Q: The target is RNA 2',3'-cyclic phosphodiesterase from Halomonas.

Target sequence: MANQRRLFLALWPDPAMREELSRATDQAHRACGGHPVAPENFHLTLAFLGQVPDERLPTLLALTNAFSWPSGTITLDRVGYFQHTGMLWLGSQAPTPDLLGLYQRLWRSLADEGLSAPEREFLPHVTLLRHAAPPSPGILPSVSLSWHYNTLQLIESVTTAGGPRYTSLATSSGE

Starting minibinder: MNVVEKEIEGYDKVYIFYFPNKKNPSNTDVIIMAKKDGKLSPAATLTLDDAESNGYFEFEINGKKYIEELFQ

In silico complex, binder last:
């Protein structure tokens, strides 16, 4: 806590998309239980940075503020589930080359500052529930949320008794 | 309670246990136990939140970093 912050960079939904995600979450929660993500916390992570020394924060603020990137659209129409944590999430059935390009551009900028991308495939997703029961195959059968993403935020994550508290430290608008 | 067994060089077996956090059920506690020379010992503990739900998380045993995937 002192001298370090837990940081990530993520695309943040506007209020209309947040409401659509909240409705899908309520449906899924009734079916699978678990703990729903609070609507203000919906996001699509592009870069999880972990515990970052405070001395690096000015650099990350400057990087985020200067980052130039095209806005785009993702259709959230794929339901996924991570069984070990019980996380139910929405992703895309179709490939997302524009978003992958954004992810790669962001990590190139971070790499210039000595932060390396994970060696894994990028899996774009928005978490709806945690500690949920496994969904049946037909859960959310008509889900298709068209999200025009245009807001990237550098977020500090702090664990509290009421759940994670996310604080935006910097915002970058897409073009 | 979920448990995953892992093969990590230098250890007989490594076990990763997942629990909902008791104080904050939005979070997941992870307890990592390592077996070496027949002896099972605590190796690492951590707590995961939404930001670490990118399909993996990092952990450390004796100063060496490892990555665990959450897809399976």
């Amino acid at each position: 806590m002192a001298n370090q912050r837990r940081l990530f960079l993520a695309l943040w939904p506007d209020p209309a998309m947040r409401e659509e995600l909240s409705r899908a979450t309520d449906q899924a929660h009734r079916a699978c239980g678990g703990h729903p993500v609070a609507p203000e916390n919906f996001h699509l992570t592009l870069a999880f940075l972990g515990q970052v020394p405070d001395e690096r924060l000015p650099t990350l603020l400057a990087l985020t503020n200067a980052f130039s990137w095209p806005s785009g659209t993702i259709t959230l129409d794929r339901v996924g589930y991570f069984q070990h944590t019980g996380m139910l999430w929405l992703g895309s059935q179709a490939p997302t080359p524009d978003l992958l390009g954004l992810y790669q551009r962001l990590w190139r900028s971070l790499a210039d500052e000595g932060l390396s991308a994970p060696e894994r495939e990028f899996l774009p997703h928005v978490t709806l529930l945690r500690h949920a029961a496994p969904p049946s195959p037909g859960i959310l059968p008509s889900v298709s949320l068209s999200w025009h993403y245009n807001t990237l935020q550098l977020i500090e994550s702090v664990t509290t008794a009421g759940g994670p508290r996310y604080t935006s430290l910097a915002t970058s608008s897409g073009e | 309670m979920n448990v995953v067994e892992k093969e990590i060089e230098g250890y007989d077996k490594v076990y990763i246990f997942y629990f909902p956090n008791k104080k904050n059920p939005s979070n997941t506690d992870v307890i990592i136990m390592a077996k070496k020379d027949g002896k099972l010992s605590p190796a690492a503990t951590l707590t995961l939140d939404d930001a670490e739900s990118n399909g993996y998380f990092e952990f450390e045993i004796n100063g060496k970093k490892y990555i665990e995937e959450l897809f399976q």

A: All structures and effects on binding here are computed, not measured, and reflect a prediction model's judgment of the interface.

Q: The first candidate changes binder Asp49 to Asn and Ala51 to Arg. What happens?

A: Asp49 forms a salt bridge with target Arg6 and a hydrogen bond to target Ser157, while Ala51 rests against target Phe8 and Phe48. The candidate ranks lower than the start, which remains the parent sequence. No reliable placement emerges, so I can only infer that losing an acid and adding a bulky positive residue near the target's arginine is unhelpful.

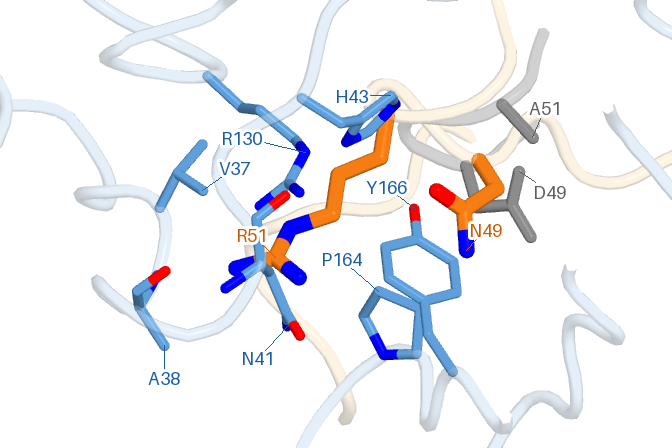
Asp49 to Asn and Ala51 to Arg, overlaid on the earlier pose near target His43, Arg130 and Tyr166, with old side chains gray, new ones orange and target residues blue. Only one of the repeated predictions is pictured each time, with dashes for its possible hydrogen bonds; some don't hold up in repeat predictions, and the text doesn't count them.

Q: What about Asn54 to Gly with Phe71 to Leu?

A: Asn54 only grazes the target, whereas Phe71 lies against target Phe82 and Leu123. Predicted affinity is about unchanged, and the parent sequence stays. Leu71 keeps only the contact with target Phe82, and salt bridges to target Arg6 and Arg130 disappear. The contacts don't explain why these losses cost so little.

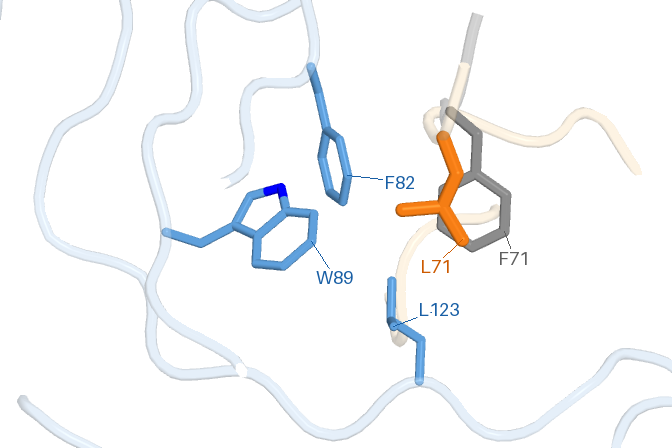
Phe71 to Leu, with target Phe82, Trp89 and Leu123.

Q: How does Asn2 to Phe with Asp49 to His fare?

A: Asn2, on the first strand, touches target His84, and loop residue Asp49 bonds to target Arg6 and Ser157. Predicted affinity increases, making this the parent sequence. Phe2 covers target Gln83 and His84, while His49 leans on target Arg6 without the salt bridge. Binder Tyr18, Glu69 and Leu70 gain hydrogen bonds to target His84. A better fit around that histidine may outweigh the lost charge pairing, though neither substitution can be credited alone.

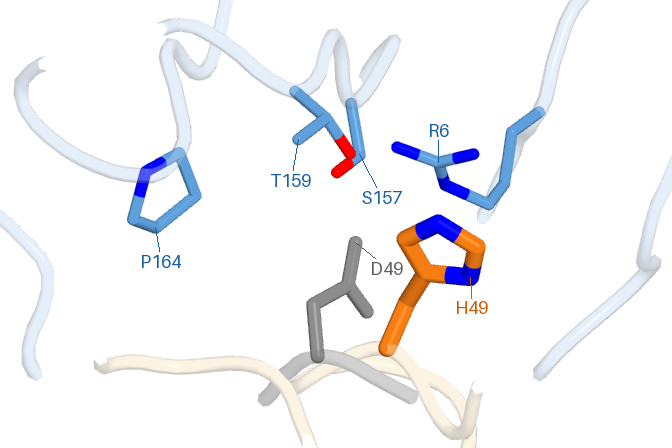
Asp49 to His, with target Arg6, Ser157 and Thr159.

Q: What do Pro20 to Arg and Asn54 to Arg do?

A: Pro20, on the second strand, sits against target His131, and Asn54 brushes target Phe82 and His125. The candidate ranks far lower and is discarded. Its placement is too uncertain to read contacts, but long positive side chains plausibly suit this arginine-rich site poorly.

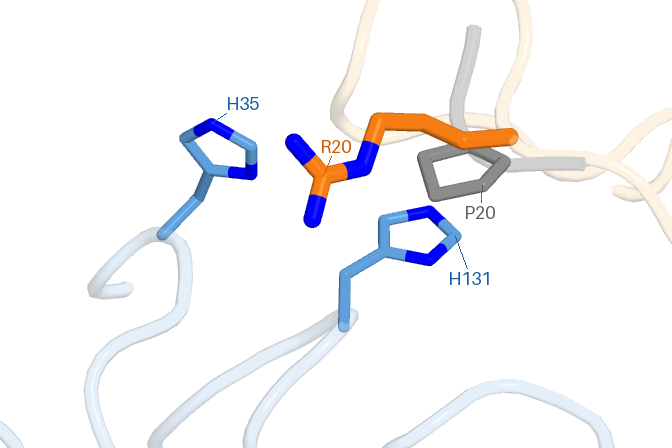
Pro20 to Arg, with target His35 and His131.

Q: Suppose we change Phe2 to Ser and His49 to Asp.

A: Phe2 contacts target Gln83 and His84, and His49 meets target Arg6. The pair is computed to be unfavorable and is dropped. Ser2 hydrogen-bonds to target His84 and Asp49 recovers its salt bridge, but binder Tyr18 and Glu69 lose their bonds to that histidine. The restored bridge apparently cannot make up for removing the two rings.

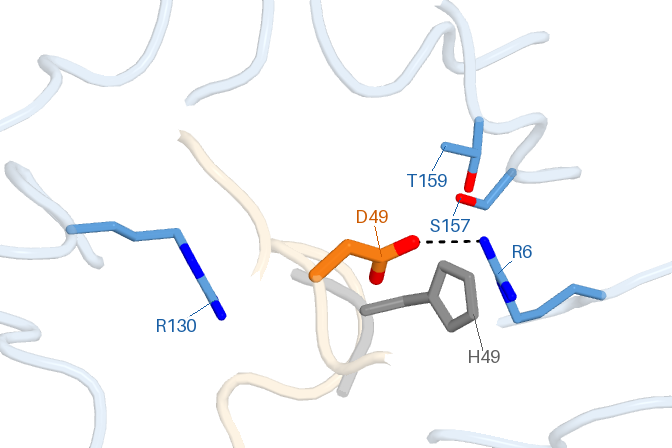
His49 to Asp, with target Arg6, Arg130, Ser157 and Thr159.

Q: And Val4 to Gln with Tyr56 to Trp?

A: Both sit on strands, Val4 against target His84 and Tyr56 against target Arg120. This candidate ranks lower and is set aside. Gln4 adds a hydrogen bond to target His84, and Trp56 also reaches target Pro118. However, binder Tyr18 and Glu69 again lose their bonds to the histidine, suggesting that the new contacts displace a better arrangement.

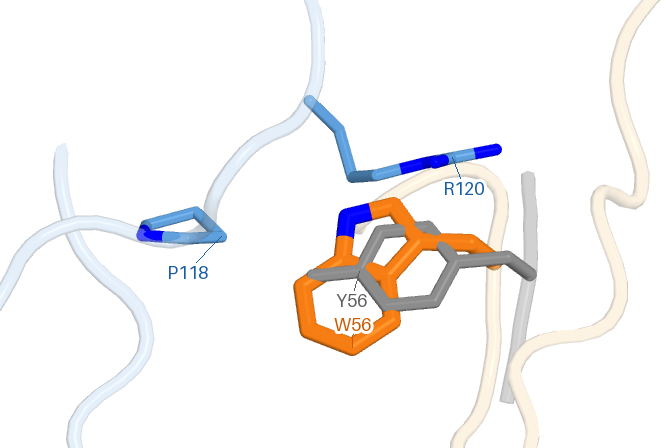
Tyr56 to Trp, with target Pro118 and Arg120.

Q: What comes of Tyr18 to His and Pro25 to Thr?

A: Tyr18 rests on target His84 and hydrogen-bonds to it. Pro25 touches target His35, and its backbone bonds to target His131. Predicted affinity decreases, so neither is kept. Thr25 preserves the proline's contacts, but His18 and binder Leu70 lack their bonds to target His84. Those losses, or a floppier loop without proline, may be responsible.

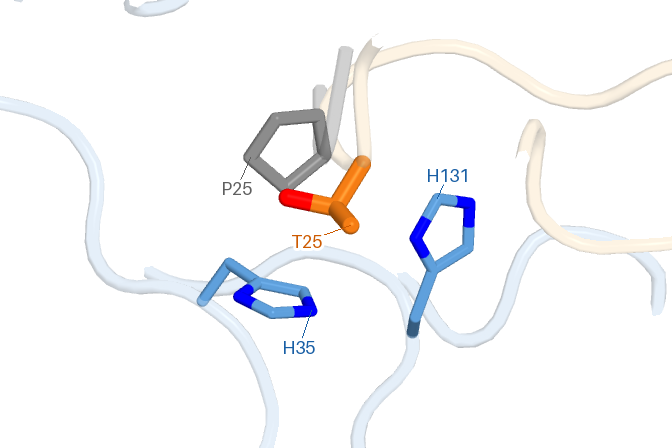
Pro25 to Thr, with target His35 and His131.

Q: On the sixth strand, how about Ile67 to Phe and Glu69 to Arg?

A: Ile67 hardly reaches target Arg120, while Glu69 forms a salt bridge with it. The ranking is about level, leaving the parent sequence in place. Arg69 loses the bridge but keeps a backbone bond to target His84. Phe67 now lies against target Arg120, which may compensate, since aromatic rings pair well with arginine.

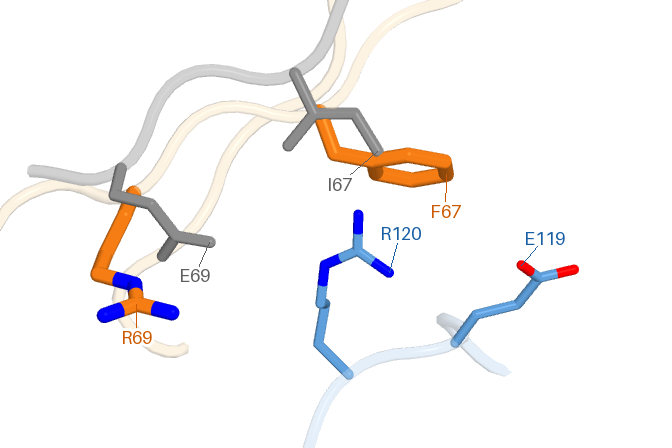
Ile67 to Phe and Glu69 to Arg, with target Glu119 and Arg120.

Q: What if Tyr18 to Asp, Asn24 to Ile and Gln72 to Ser come together?

A: Tyr18 bonds to target His84, Asn24 touches target Thr159, and Gln72 skims target Gln83 and His84. The combination is computed to be strongly unfavorable and is dropped. No dependable complex is predicted. Removing the ring beside target His84 is one possible cause, but the three effects cannot be separated.

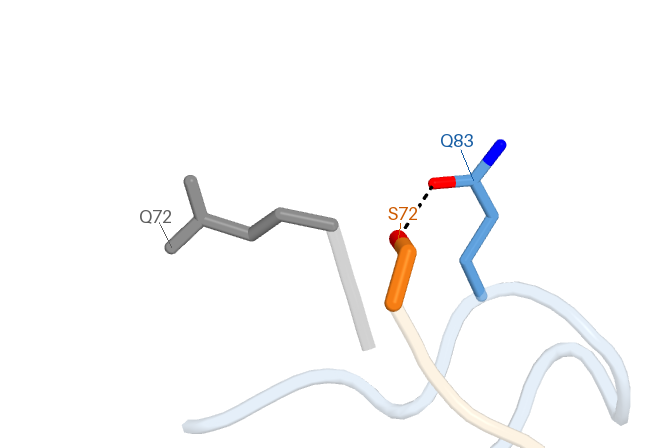
Gln72 to Ser, with target Gln83.

Q: How do Ser26 to Tyr and Asn54 to Leu compare with the parent sequence?

A: Both are in loops, where Ser26 touches target Arg130 and Pro164 and Asn54 makes little contact. This candidate ranks higher and becomes the parent sequence. Tyr26 keeps the serine's partners, while Leu54 meets target Phe48 and bonds through its backbone to target Arg120. Binder Gln72 gains a backbone bond to target Gln83. Covering a phenylalanine with a nonpolar side chain plausibly helps, though the tyrosine may contribute too.

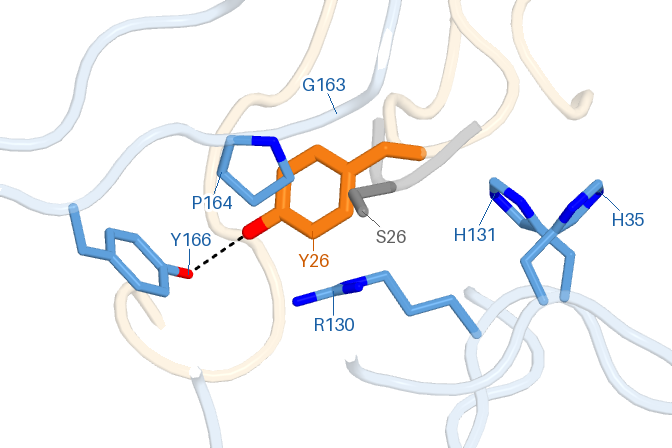
Ser26 to Tyr, with target His35, Arg130 and Pro164.

Q: What about Asn27 to Asp, Ser53 to Asn and Phe71 to Glu?

A: Asn27 makes a backbone bond to target His131, Ser53 touches target Thr45 and Phe48, and Phe71 contacts target Phe82, Arg120 and His125. Predicted affinity decreases, and the parent sequence stands. Asp27 keeps its bond, but Asn53 loses target Thr45, and Glu71 trades the ring's partners for target His84. A charge is probably a poor replacement for that ring.

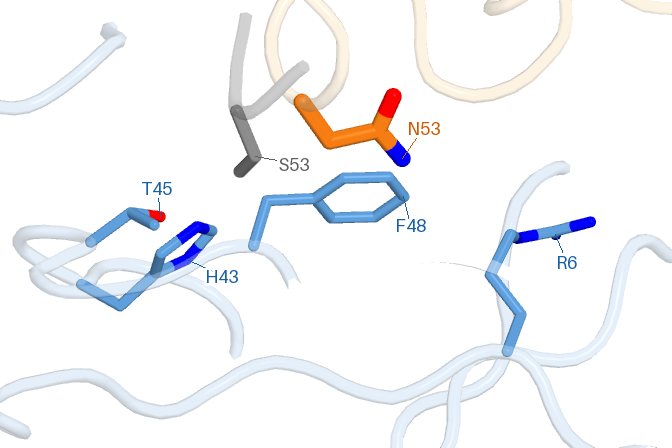
Ser53 to Asn, with target Arg6, His43, Thr45 and Phe48.

Q: And His49 to Leu, Leu70 to Val and Phe71 to Ile?

A: His49 touches target Arg6 and hydrogen-bonds to target Thr159. Leu70 meets target His84, and Phe71 spans target Phe82, Arg120 and His125. The candidate ranks much lower and is discarded. Leu49 loses the hydrogen bond, Val70 still touches target His84, and Ile71 retains only target Phe82. Leucine at 71 is tolerated in an earlier candidate, so the drop may reflect several losses together.

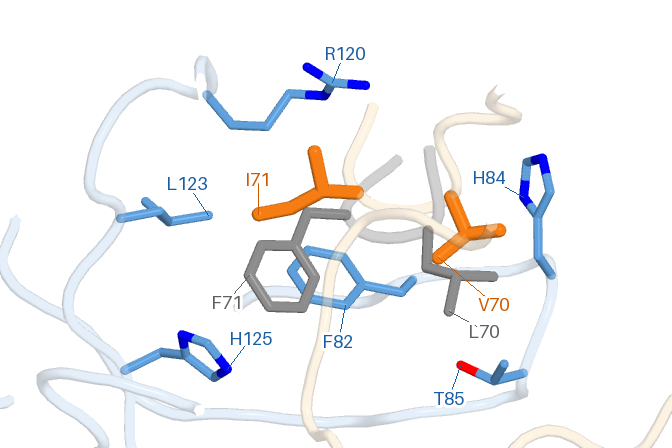
Leu70 to Val and Phe71 to Ile, with target Phe82, His84, Arg120 and His125.

Q: What happens with Phe2 to Trp and Glu68 to Val?

A: Phe2 covers target Gln83 and His84, and Glu68 only grazes the latter. The pair is computed to be unfavorable, so it is not carried forward. Trp2 loses target Gln83, Val68 has no lasting contact, and the backbone bonds from binder Leu54 and Gln72 disappear. The larger ring may shift the binder's seating.

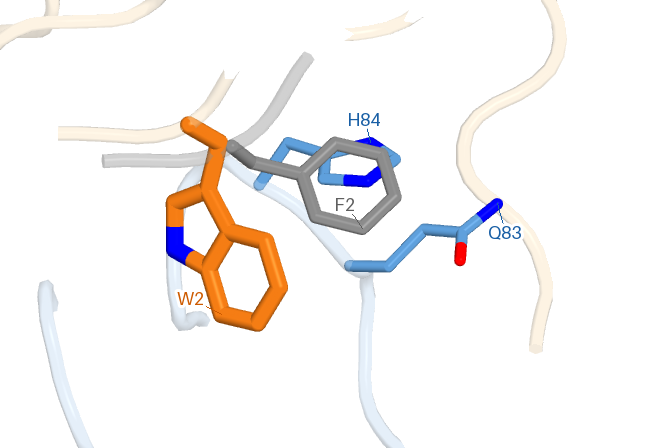
Phe2 to Trp, with target Gln83 and His84.

Q: Suppose we change Ser53 to Asp and Leu70 to Phe.

A: Ser53 lies against target Thr45 and Phe48, and Leu70 against target His84. Predicted affinity holds about steady, and the parent sequence stays. Asp53 now touches target Met87 and hydrogen-bonds to target Thr127 and, through its backbone, His125. Phe70 adds target Phe82 and Thr85. Binder Asp50 and Gln72 lose bonds to target Ser157 and Gln83, perhaps cancelling the gains.

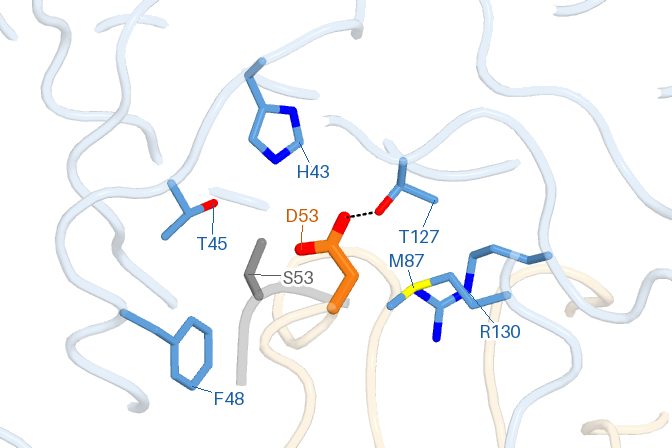
Ser53 to Asp, with target Thr45, Phe48, Met87 and Thr127.

Q: What if Gly55 to Pro joins Ser53 to Asp and Leu70 to Phe?

A: Gly55, in the same loop as Ser53, only brushes target Arg120, and the other two start as before. The trio ranks higher and becomes the parent sequence. Pro55 settles against target Phe82 and Leu123. Asp53 and Phe70 make the contacts just described, and Asp53 adds a salt bridge to target Arg130. Proline is the only difference from the previous candidate, so it earns the credit in this setting, probably by covering nonpolar surface and stiffening the loop.

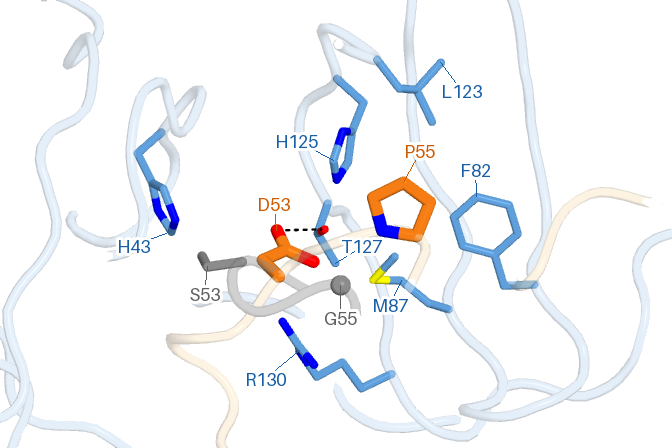
Ser53 to Asp and Gly55 to Pro, with target Phe82, Leu123, Thr127 and Arg130.

Q: How does Asn27 to Asp with Ile67 to Val fare?

A: Asn27 bonds through its backbone to target His131, and Ile67 now rests on target Arg120. Predicted affinity increases, and both enter the parent sequence. Their contacts are unchanged, while binder His49 gains a hydrogen bond to target Thr159. The contacts explain little here, though extra negative charge may suit the positive site.

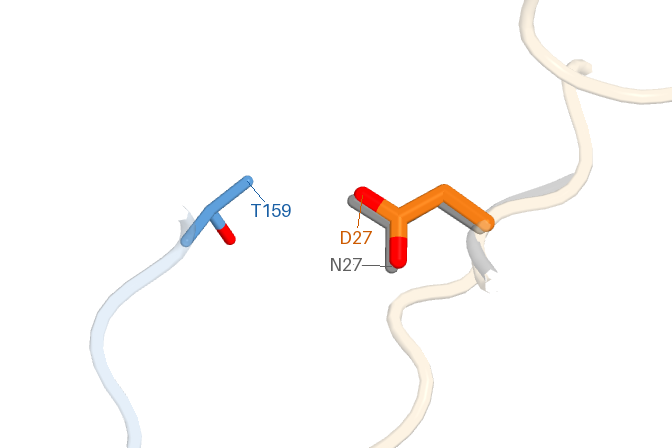
Asn27 to Asp, with target Thr159.

Q: What do Val4 to Ile and Ala51 to Glu do?

A: Val4 now only skims target His84, and Ala51 sits against target Phe8. The candidate ranks lower and is dropped. Ile4 stays peripheral, whereas Glu51 bonds to target Arg6 and Ser157 and touches target Phe8, Phe48 and Tyr166. Binder His49 loses a hydrogen bond to target Arg6. Burying an acid among aromatic rings may cost more than its salt bridge returns.

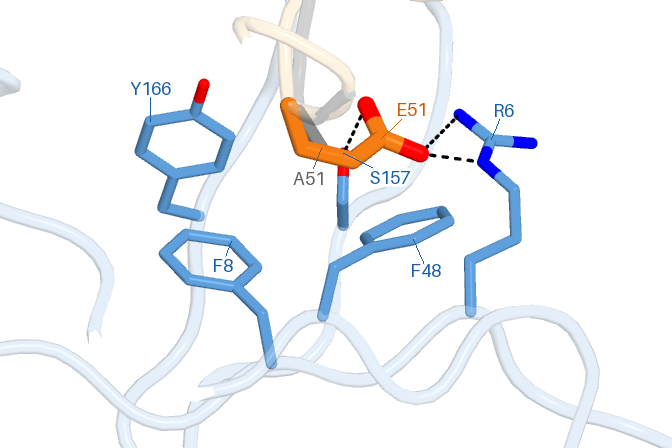
Ala51 to Glu, with target Arg6, Phe8, Phe48, Ser157 and Tyr166.

Q: And Tyr26 to Trp with Asp53 to Leu?

A: Tyr26 nestles among target His35, Pro36, Arg130, Gly163 and Pro164, hydrogen-bonding to the Pro36 backbone. Asp53 bonds to target His125 and Thr127. These substitutions are computed to be unfavorable and are not kept. Trp26 loses target His35 and Pro36, and Leu53 turns toward target Phe8, His43 and Phe48. The added nonpolar bulk apparently cannot replace the lost hydrogen bonds.

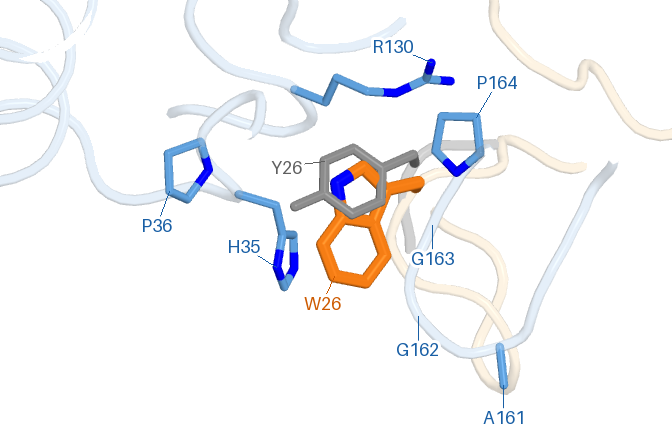
Tyr26 to Trp, with target His35, Pro36, Arg130 and Pro164.

Q: Which design ranks highest overall?

A: The current parent sequence does, carrying Asn2 to Phe, Ser26 to Tyr, Asn27 to Asp, Asp49 to His, Ser53 to Asp, Asn54 to Leu, Gly55 to Pro, Ile67 to Val and Leu70 to Phe. It ranks far higher than the start, with a confidently predicted interface.

Final sequence: MFVVEKEIEGYDKVYIFYFPNKKNPYDTDVIIMAKKDGKLSPAATLTLHDAEDLPYFEFEINGKKYVEEFFQ

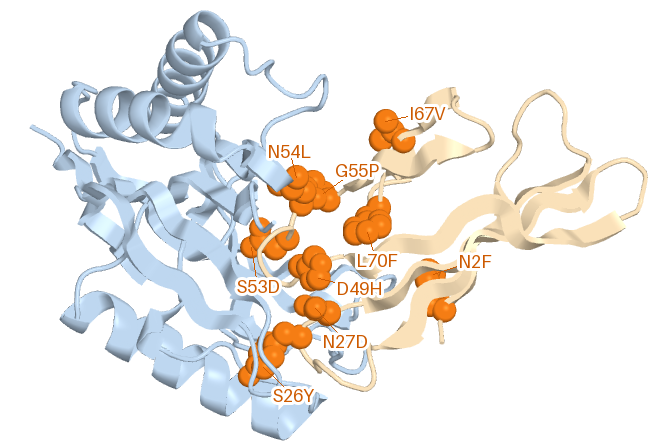
The final complex, with the target pale blue, the binder pale orange and side chains that differ from the start as orange spheres.

Q: What does this target want from a binder?

A: The predictions favor nonpolar cover for target Phe48, Phe82 and Leu123, supplied by binder Leu54, Pro55, Phe70 and Phe71, with the clearest evidence for the proline. They also favor the binder's Phe2 and Tyr18 rings around target His84. Hydrogen bonds anchor the loops, from binder Tyr26 to target Pro36, His49 to target Arg6 and Thr159, and Asp53 to target His125 and Thr127. Binder Asp27 and Val67 are favored as a pair.

Because the substitutions come in groups, the cautions are tentative. The predictions favor keeping binder position 51 small, avoiding arginine at 20, 51 and 54, and avoiding acids in place of the rings at 18 and 71. An extra salt bridge or a larger ring is no sure gain when it displaces existing hydrogen bonds.